Target, a DUF2442 domain-containing protein from the Telluria group (possibly one domain of it): MSGKNGFPPSLGVEVVEIDESGLRLDLGTESLWLSYADFPWFAGQPAELVRAVERSAPEHLYWPALDIDLSLASIRDPSAFPLIAAHP

Starting nanobody, numbered sequentially along the chain rather than by an antibody scheme: QVQLVESGGGSVQAGGSLRLSCAASGNIYDFIALGWFRQGPGKEREGVASIRILRDRTYYTDSVKGRFTISQDNAKNTIYLQMNSLKPEDTAMYFCAGRFSLYRPGLDPSQYAYWGRGTQVTVSS

Computed backbone of the complex, before any changes:
């Protein structure tokens, strides 16, 4: 793939848990909890859409069906990266 | 940590052109999106244009469509705003801003967490 996603495959990401409060991501080298309190866009989405995640770059995740882009930094420290949907 | 530094502002006659640059001190790929915002005298800050870094998708506010173009140069760790057909209404302090997460792209300043200091653009009649 060229400079437009020249390395498009998921690089070790899987949604391994989904419950009423959030979801868990397994990146191979670490496990991250993604709460709906910090990322409300995932609450109530069909599980198959939430599980369809790509590691579009070493530090980026993309959900194609939801059109959500997240940096891993924002998942690791959500309070440092406020979202418009989450509240000021 | 990451700094955004704007340059390329100045004074120009109406109808003229300017190109703004925004250099990231860190890796531009640390951002999900970067954008240009502006604040005119006595006005609130408003979004002008944005780009999703990995997806190369752009958004523009209606008043600049067809006149302004946002682009990126990954080798120089920089985004640009090419401003053509400038009008006195475009006079403002222009800011570069970045965000690390995105749902529903937009130009709302409250969605952007990192800001440059700004560069002044003045368009005389």
């Amino acid at each position: 793939m060229s400079g437009k996603n020249g390395f498009p495959p998921s690089l070790g990401v899987e949604v391994v848990e989904i419950d009423e409060s959030g979801l868990r991501l397994d990146l191979g080298t670490e496990s991250l909890w993604l709460s709906y309190a910090d990322f409300p866009w995932f609450a109530g989405q069909p599980a198959e859409l939430v599980r369809a995640v790509e590691r579009s770059a070493p530090e980026h995740l993309y959900w194609p069906a939801l059109d959500i882009d997240l940096s891993l930094a924002s998942i690791r420290d959500p309070s440092a990266f406020p979202l418009i949907a989450a509240h000021p | 940590q990451v700094q955004l530094v704007e340059s390329g502002g100045g004074s120009v006659q109406a109808g003229g052109s300017l190109r703004l640059s925004c250099a990231a001190s860190g890796n531009i790929y640390d951002f999900i999106a970067l954008g240009w915002f502006r604040q005119g005298p006595g006005k609130e800050r408003e979004g002008v244009a944005s780009i999703r870094i990995l997806r190369d998708r752009t958004y523009y506010t209606d008043s600049v469509k067809g006149r302004f173009t946002i682009s990126q140069d990954n080798a120089k760790n920089t985004i640009y705003l090419q401003m053509n057909s400038l009008k006195p209404e475009d006079t403002a302090m222009y800011f570069c801003a970045g965000r690390f997460s995105l749902y529903r792209p937009g130009l709302d300043p409250s969605q952007y967490a990192y800001w440059g200091r700004g560069t002044q653009v003045t368009v005389s009649s």

The site centred on the target's strand from Asp67 to Ser71. The nanobody's CDR3 paired with this strand through the backbones of Phe100 and Leu102, while Tyr103 packed against target Trp41 and Ile68. From CDR2, Arg52, Arg55 and Arg57 formed salt bridges with target Asp67, Asp69 or both, and CDR1 lay beside target His60. Every structure and binding outcome described here came from computation, not experiment.

The first mutant was S101D+Y114F, both in CDR3. Nanobody Ser101 had packed against target Trp41, and Tyr114 had only grazed target Phe81. Predicted target binding was preserved, and the parent sequence, meaning the best design so far, stayed unchanged. Asp101 still lay against Trp41, whereas Phe114 made no lasting contact. Aspartate is not much larger than serine, which may explain why it fitted.

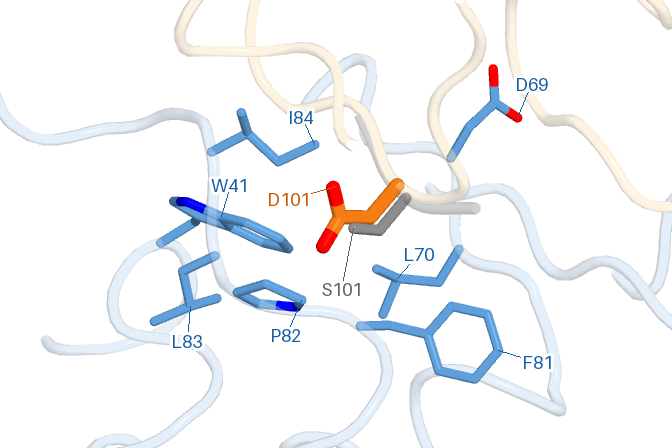
S101D near target Trp41, Asp69 and Leu70, with the old side chain in gray, the new one in orange and target residues in blue. Only one of the repeated predictions is pictured each time, with dashes for its possible hydrogen bonds; the text follows the consensus of the predictions, so the two can differ.

In I32Y+R55E, the CDR1 residue Ile32 had rested on target His60, Asp69, Leu70 and Ser71. Arg55 had formed a salt bridge with target Asp69, hydrogen-bonded to Ser56 and packed on Tyr62. As far as predicted binding went, the pair was severely detrimental, and it was discarded. No reliable complex could be modelled. Glutamate would bring a negative charge up to Asp69, and tyrosine might crowd the space around position 32, so either could have been responsible.

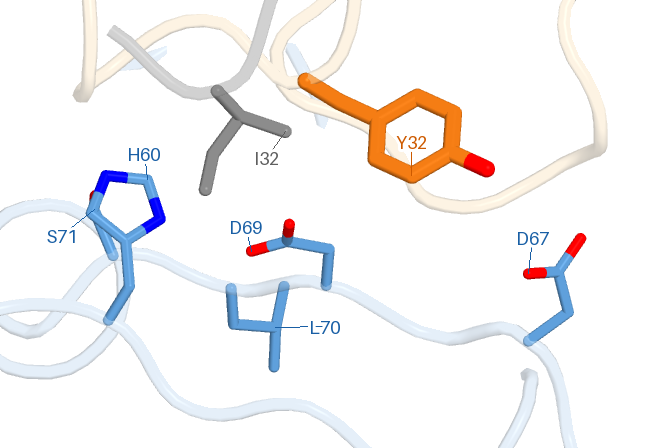
I32Y beside target His60, Asp69, Leu70 and Ser71.

S110T+Q111D altered two CDR3 residues near target Ile84, which Ser110 had brushed and Gln111 had packed against. Modelled binding remained comparable, and the parent sequence was kept. Thr110 lightly touched target Leu83 and Ile84, and Asp111 just reached Leu83. The packing by Gln111 had apparently contributed little.

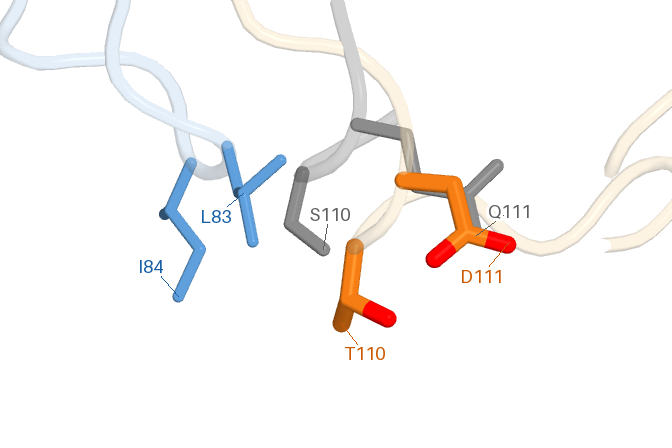
S110T+Q111D beside target Leu83 and Ile84.

L54R+L102R replaced two leucines. Leu54 in CDR2 had packed on target His60, and Leu102 in CDR3 had made a backbone hydrogen bond with target Asp69. Predicted binding was greatly diminished, and the mutant was dropped. Its placement on the target was uncertain. Although the site was acidic, three nanobody arginines already served its two aspartates, and further ones may have added repulsion while removing hydrophobic surface. The two effects could not be separated.

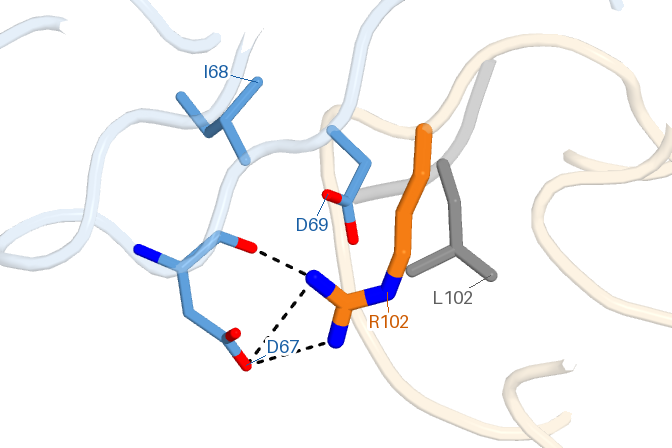
L102R beside target Asp67, Ile68 and Asp69.

I32R+F100L changed Ile32, with its contacts around target His60 and Asp69, together with Phe100, whose backbone had bonded to target Ser71 and which had packed on Phe81. For computed binding, this combination was highly detrimental and was not retained. No convincing bound arrangement emerged. Leucine can make the same backbone bonds as phenylalanine, so the likelier causes were the missing aromatic ring, a long charged residue at position 32, or both.

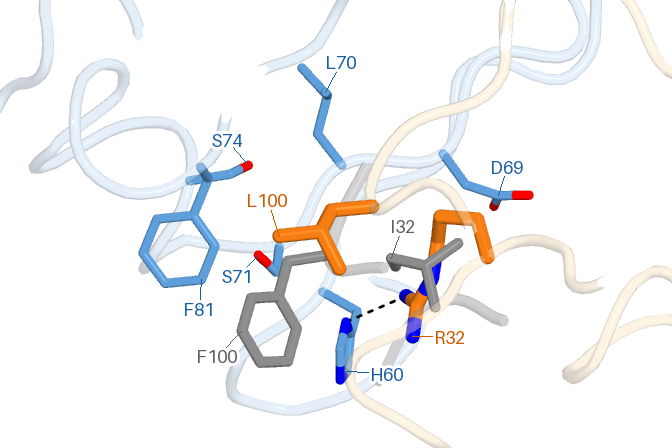
I32R+F100L among target His60, Asp69, Ser71 and Phe81.

Q111K changed only the CDR3 glutamine that had packed on target Ile84. Expected binding stayed comparable, leaving the parent sequence in place. Lys111 made only a glancing contact with target Leu83, as Asp111 had. Tolerance of either charge suggested an exposed position at the rim of the interface.

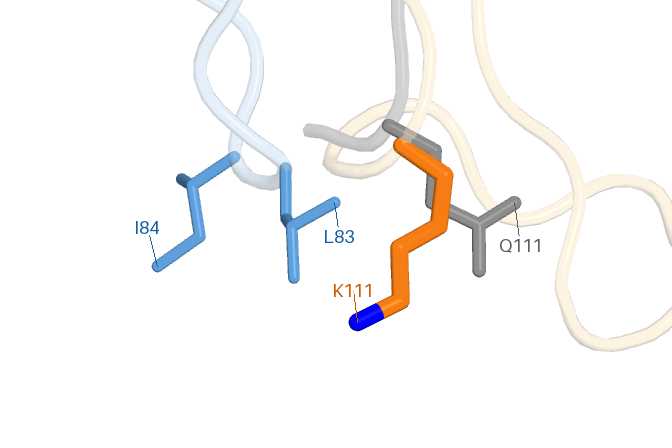
Q111K beside target Leu83 and Ile84.

R55Y+S101M replaced Arg55, the partner of target Ser56, Tyr62 and Asp69, and Ser101, which had lain against target Trp41. Predicted binding was sharply diminished, and neither mutation was kept. The complex could not be modelled with confidence. Tyrosine could stack against Tyr62 but could not supply a salt bridge to Asp69. Methionine may also have been too long for position 101, although it was not tested separately.

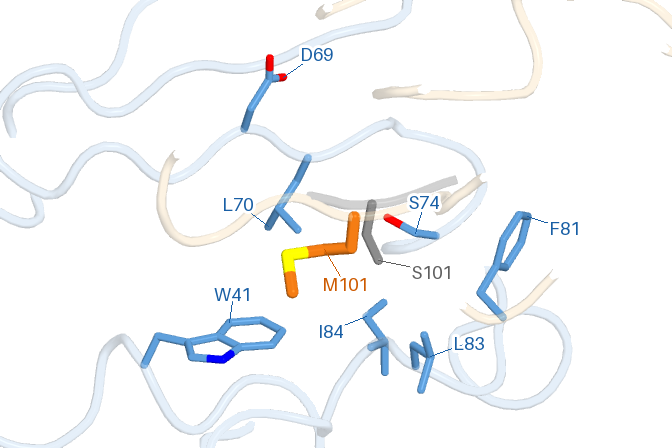
S101M near target Trp41, Leu70, Phe81 and Ile84.

L102W enlarged the CDR3 residue whose backbone had paired with target Asp69. The mutation was beneficial for predicted binding, and this mutant became the parent sequence. Trp102 kept the backbone hydrogen bond and showed no new contact, so the contacts did not explain the gain. The broad indole ring may have covered the target's strand better than leucine did, without the charge that arginine had introduced.

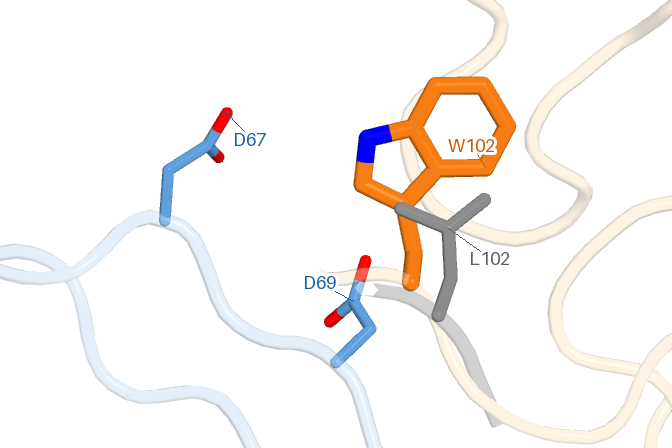
L102W beside target Asp67 and Asp69.

R55G removed the CDR2 side chain that, in the new parent sequence, still engaged target Ser56, Tyr62 and Asp69. Modelled binding deteriorated drastically, and the mutation was rejected. There was no dependable model of the complex. Because nothing else had changed, this mutant showed that the prediction relied on Arg55. Glycine offers neither charge nor packing surface, and it may also have loosened the loop.

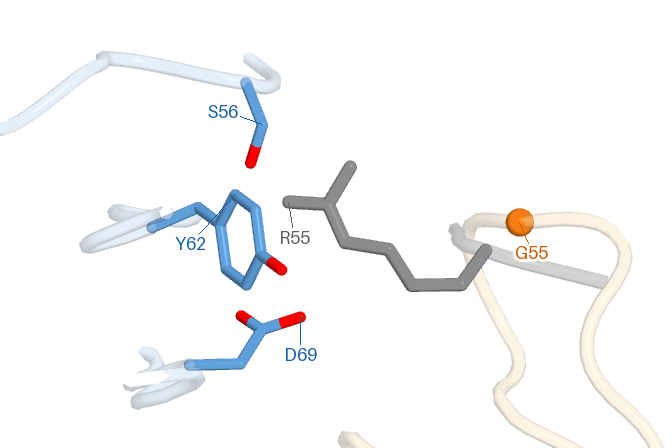
R55G beside target Ser56, Tyr62 and Asp69.

R55K put lysine in place of the same arginine, with its salt bridge to target Asp69, packing on Tyr62 and hydrogen bond to Ser56. Predicted binding was preserved, and the parent sequence retained arginine. Lys55 kept the salt bridge and the packing but lost the hydrogen bond. The bond to Ser56 therefore seemed dispensable, and a positive charge on a long side chain appeared to be what mattered.

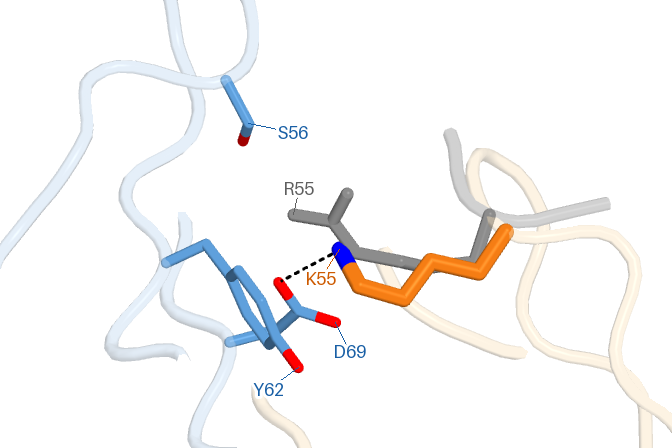
R55K beside target Ser56, Tyr62 and Asp69.

F31Y+R55Y combined a change at Phe31 in CDR1, which had only skimmed target His60, with replacement of Arg55 opposite target Asp69. In terms of expected binding, the pair was strongly detrimental and was set aside. The nanobody could not be placed reliably. An effect of Tyr31 could not be excluded, but the loss of charge was the simpler explanation, since every mutant lacking a basic residue at position 55 had fared as badly.

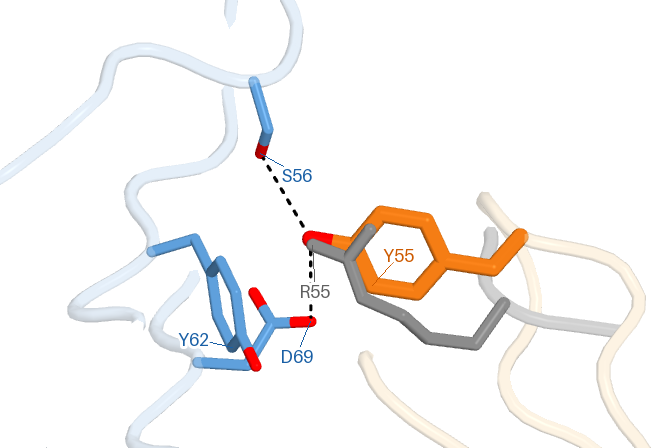
R55Y beside target Ser56, Tyr62 and Asp69.

S110A+Q111G shortened two CDR3 side chains. Ser110 had grazed target Ile84, and Gln111 had no persistent target contact in this parent sequence. Computed binding deteriorated, and the mutant was not carried forward. Neither new residue held a contact, and the salt bridge between nanobody Arg57 and target Asp67 disappeared. The local contacts did not account for this. Since aspartate and lysine had been tolerated at position 111, glycine's flexibility may have shifted the loop, though Ala110 could also have contributed.

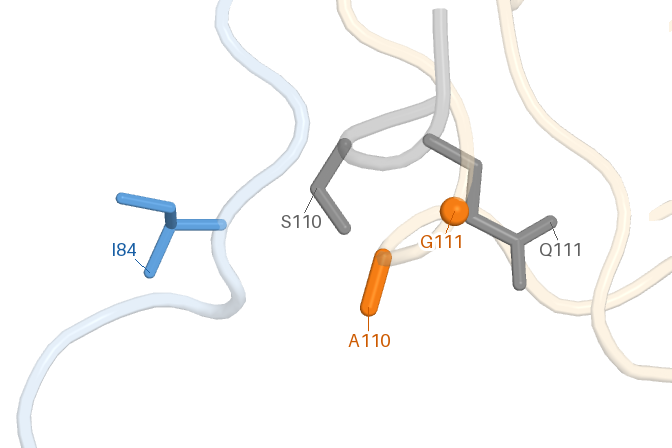
S110A+Q111G beside target Ile84.

S110E placed an acidic residue where nanobody Ser110 had lightly touched target Ile84. Predicted binding was maintained, and the parent sequence did not change. Glu110 formed a backbone hydrogen bond with the backbone of target Ala85. An extra bond to this loop near the target's C-terminus seemed to be worth little, perhaps because the loop was mobile.

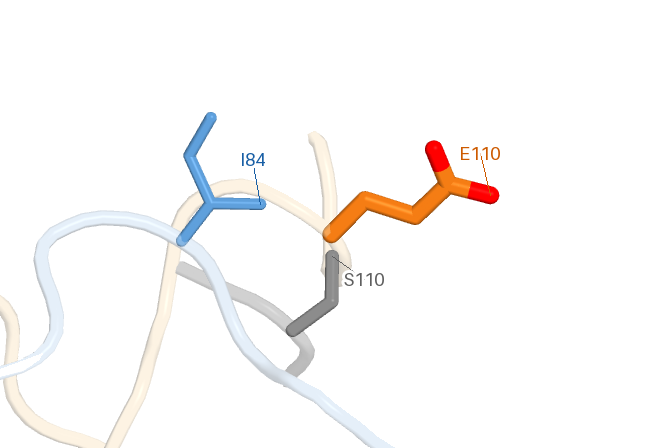
S110E beside target Ile84.

Y29S+I32V made two CDR1 residues smaller. Tyr29 had hydrogen-bonded to target His60 through backbone, and Ile32 had packed on target His60, Asp69, Leu70 and Ser71. For predicted binding, the pair was beneficial, and it entered the parent sequence. Ser29 kept the hydrogen bond, which evidently did not need an aromatic ring, while Val32 packed only on Asp69. Fewer contacts did not explain a gain, and neither mutation could be credited alone. A compact residue may have let CDR1 settle more easily, consistent with the poor predictions for mutants carrying tyrosine or arginine at position 32.

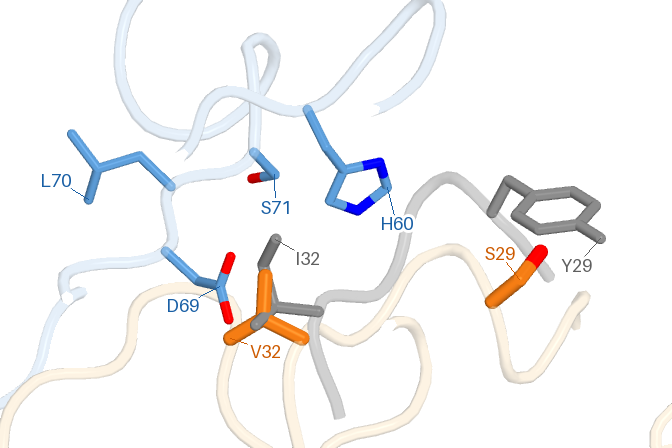
Y29S+I32V beside target His60, Asp69, Leu70 and Ser71.

In D30N+P105G, Asp30 in CDR1 had made faint contacts with target His60 and Ser71, and Pro105 in CDR3 had made no stable ones. Modelled binding improved, and both mutations joined the parent sequence. Asn30 packed against target Ser71 and Ala73, while Gly105 remained out of contact. Removing a negative charge may have eased the approach to an acidic surface that included nearby target Glu59. Glycine could instead have relaxed CDR3, and the two contributions were not resolved.

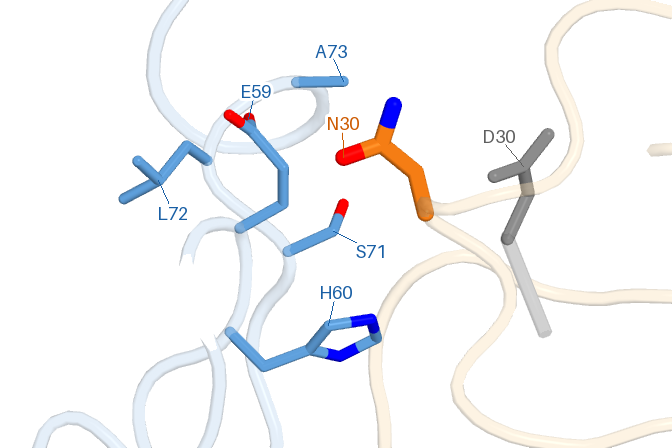
D30N near target Glu59, His60, Ser71 and Ala73.

Q111K+Y112F changed two CDR3 residues, neither of which had been in regular contact with the target. Predicted binding was preserved, and the parent sequence was kept. Lys111 made no lasting contact, and Phe112 only brushed target Ala85, again suggesting that this stretch lay at the periphery.

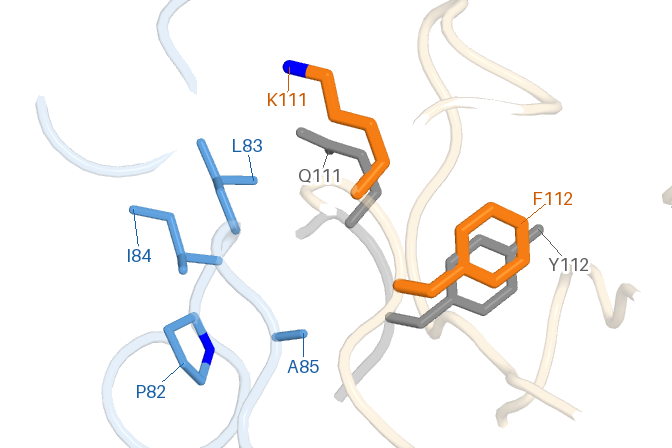
Q111K+Y112F beside target Pro82, Leu83, Ile84 and Ala85.

The best design overall carried Y29S+D30N+I32V+L102W+P105G. It was predicted to bind far better than the starting nanobody, although confidence in its modelled interface was only moderate. In that model, Trp102 also packed on target Asp69, Val32 reached target His60, Phe100 touched target Ala73, and Tyr114 packed on target Phe81.

Final sequence: QVQLVESGGGSVQAGGSLRLSCAASGNISNFVALGWFRQGPGKEREGVASIRILRDRTYYTDSVKGRFTISQDNAKNTIYLQMNSLKPEDTAMYFCAGRFSWYRGGLDPSQYAYWGRGTQVTVSS

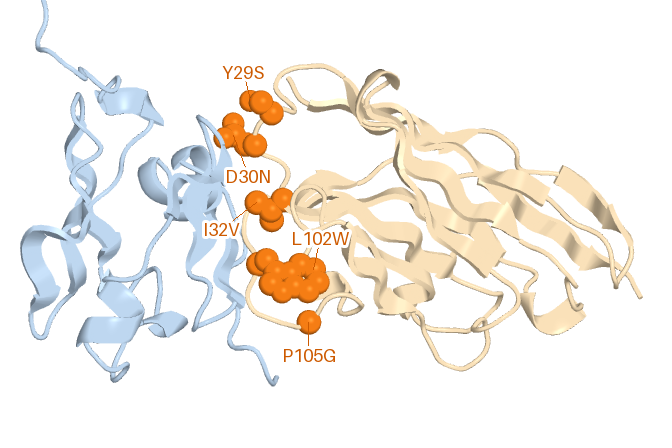
The final complex, with the target in pale blue, the nanobody in pale orange and the side chains that differ from the start as orange spheres.

Overall, the predictions favored a binder that met target Asp67 and Asp69 with basic residues and paired its CDR3 backbone with target Asp69 and Ser71. The clearest requirement was arginine or lysine at nanobody position 55. Arg52 and Arg57 supplied the other salt bridges but were never varied. In CDR3, tryptophan was preferred to leucine at position 102, alongside Phe100 against target Phe81, a small residue at 101, and the unvaried Tyr103 against target Trp41 and Ile68. Near target His60, the best design kept Leu54 and used small, uncharged residues at 29, 30 and 32, with glycine at 105 in CDR3, though these mutations were assessed only in pairs.

Above all, the predictions argued against losing the positive charge at position 55. Less certainly, because they came in pairs, they disfavored bulky residues at 32, extra arginines at 54 and 102, leucine at 100, and alanine with glycine at 110 and 111. Otherwise, positions 110 to 114 accepted the substitutions tried without any predicted gain.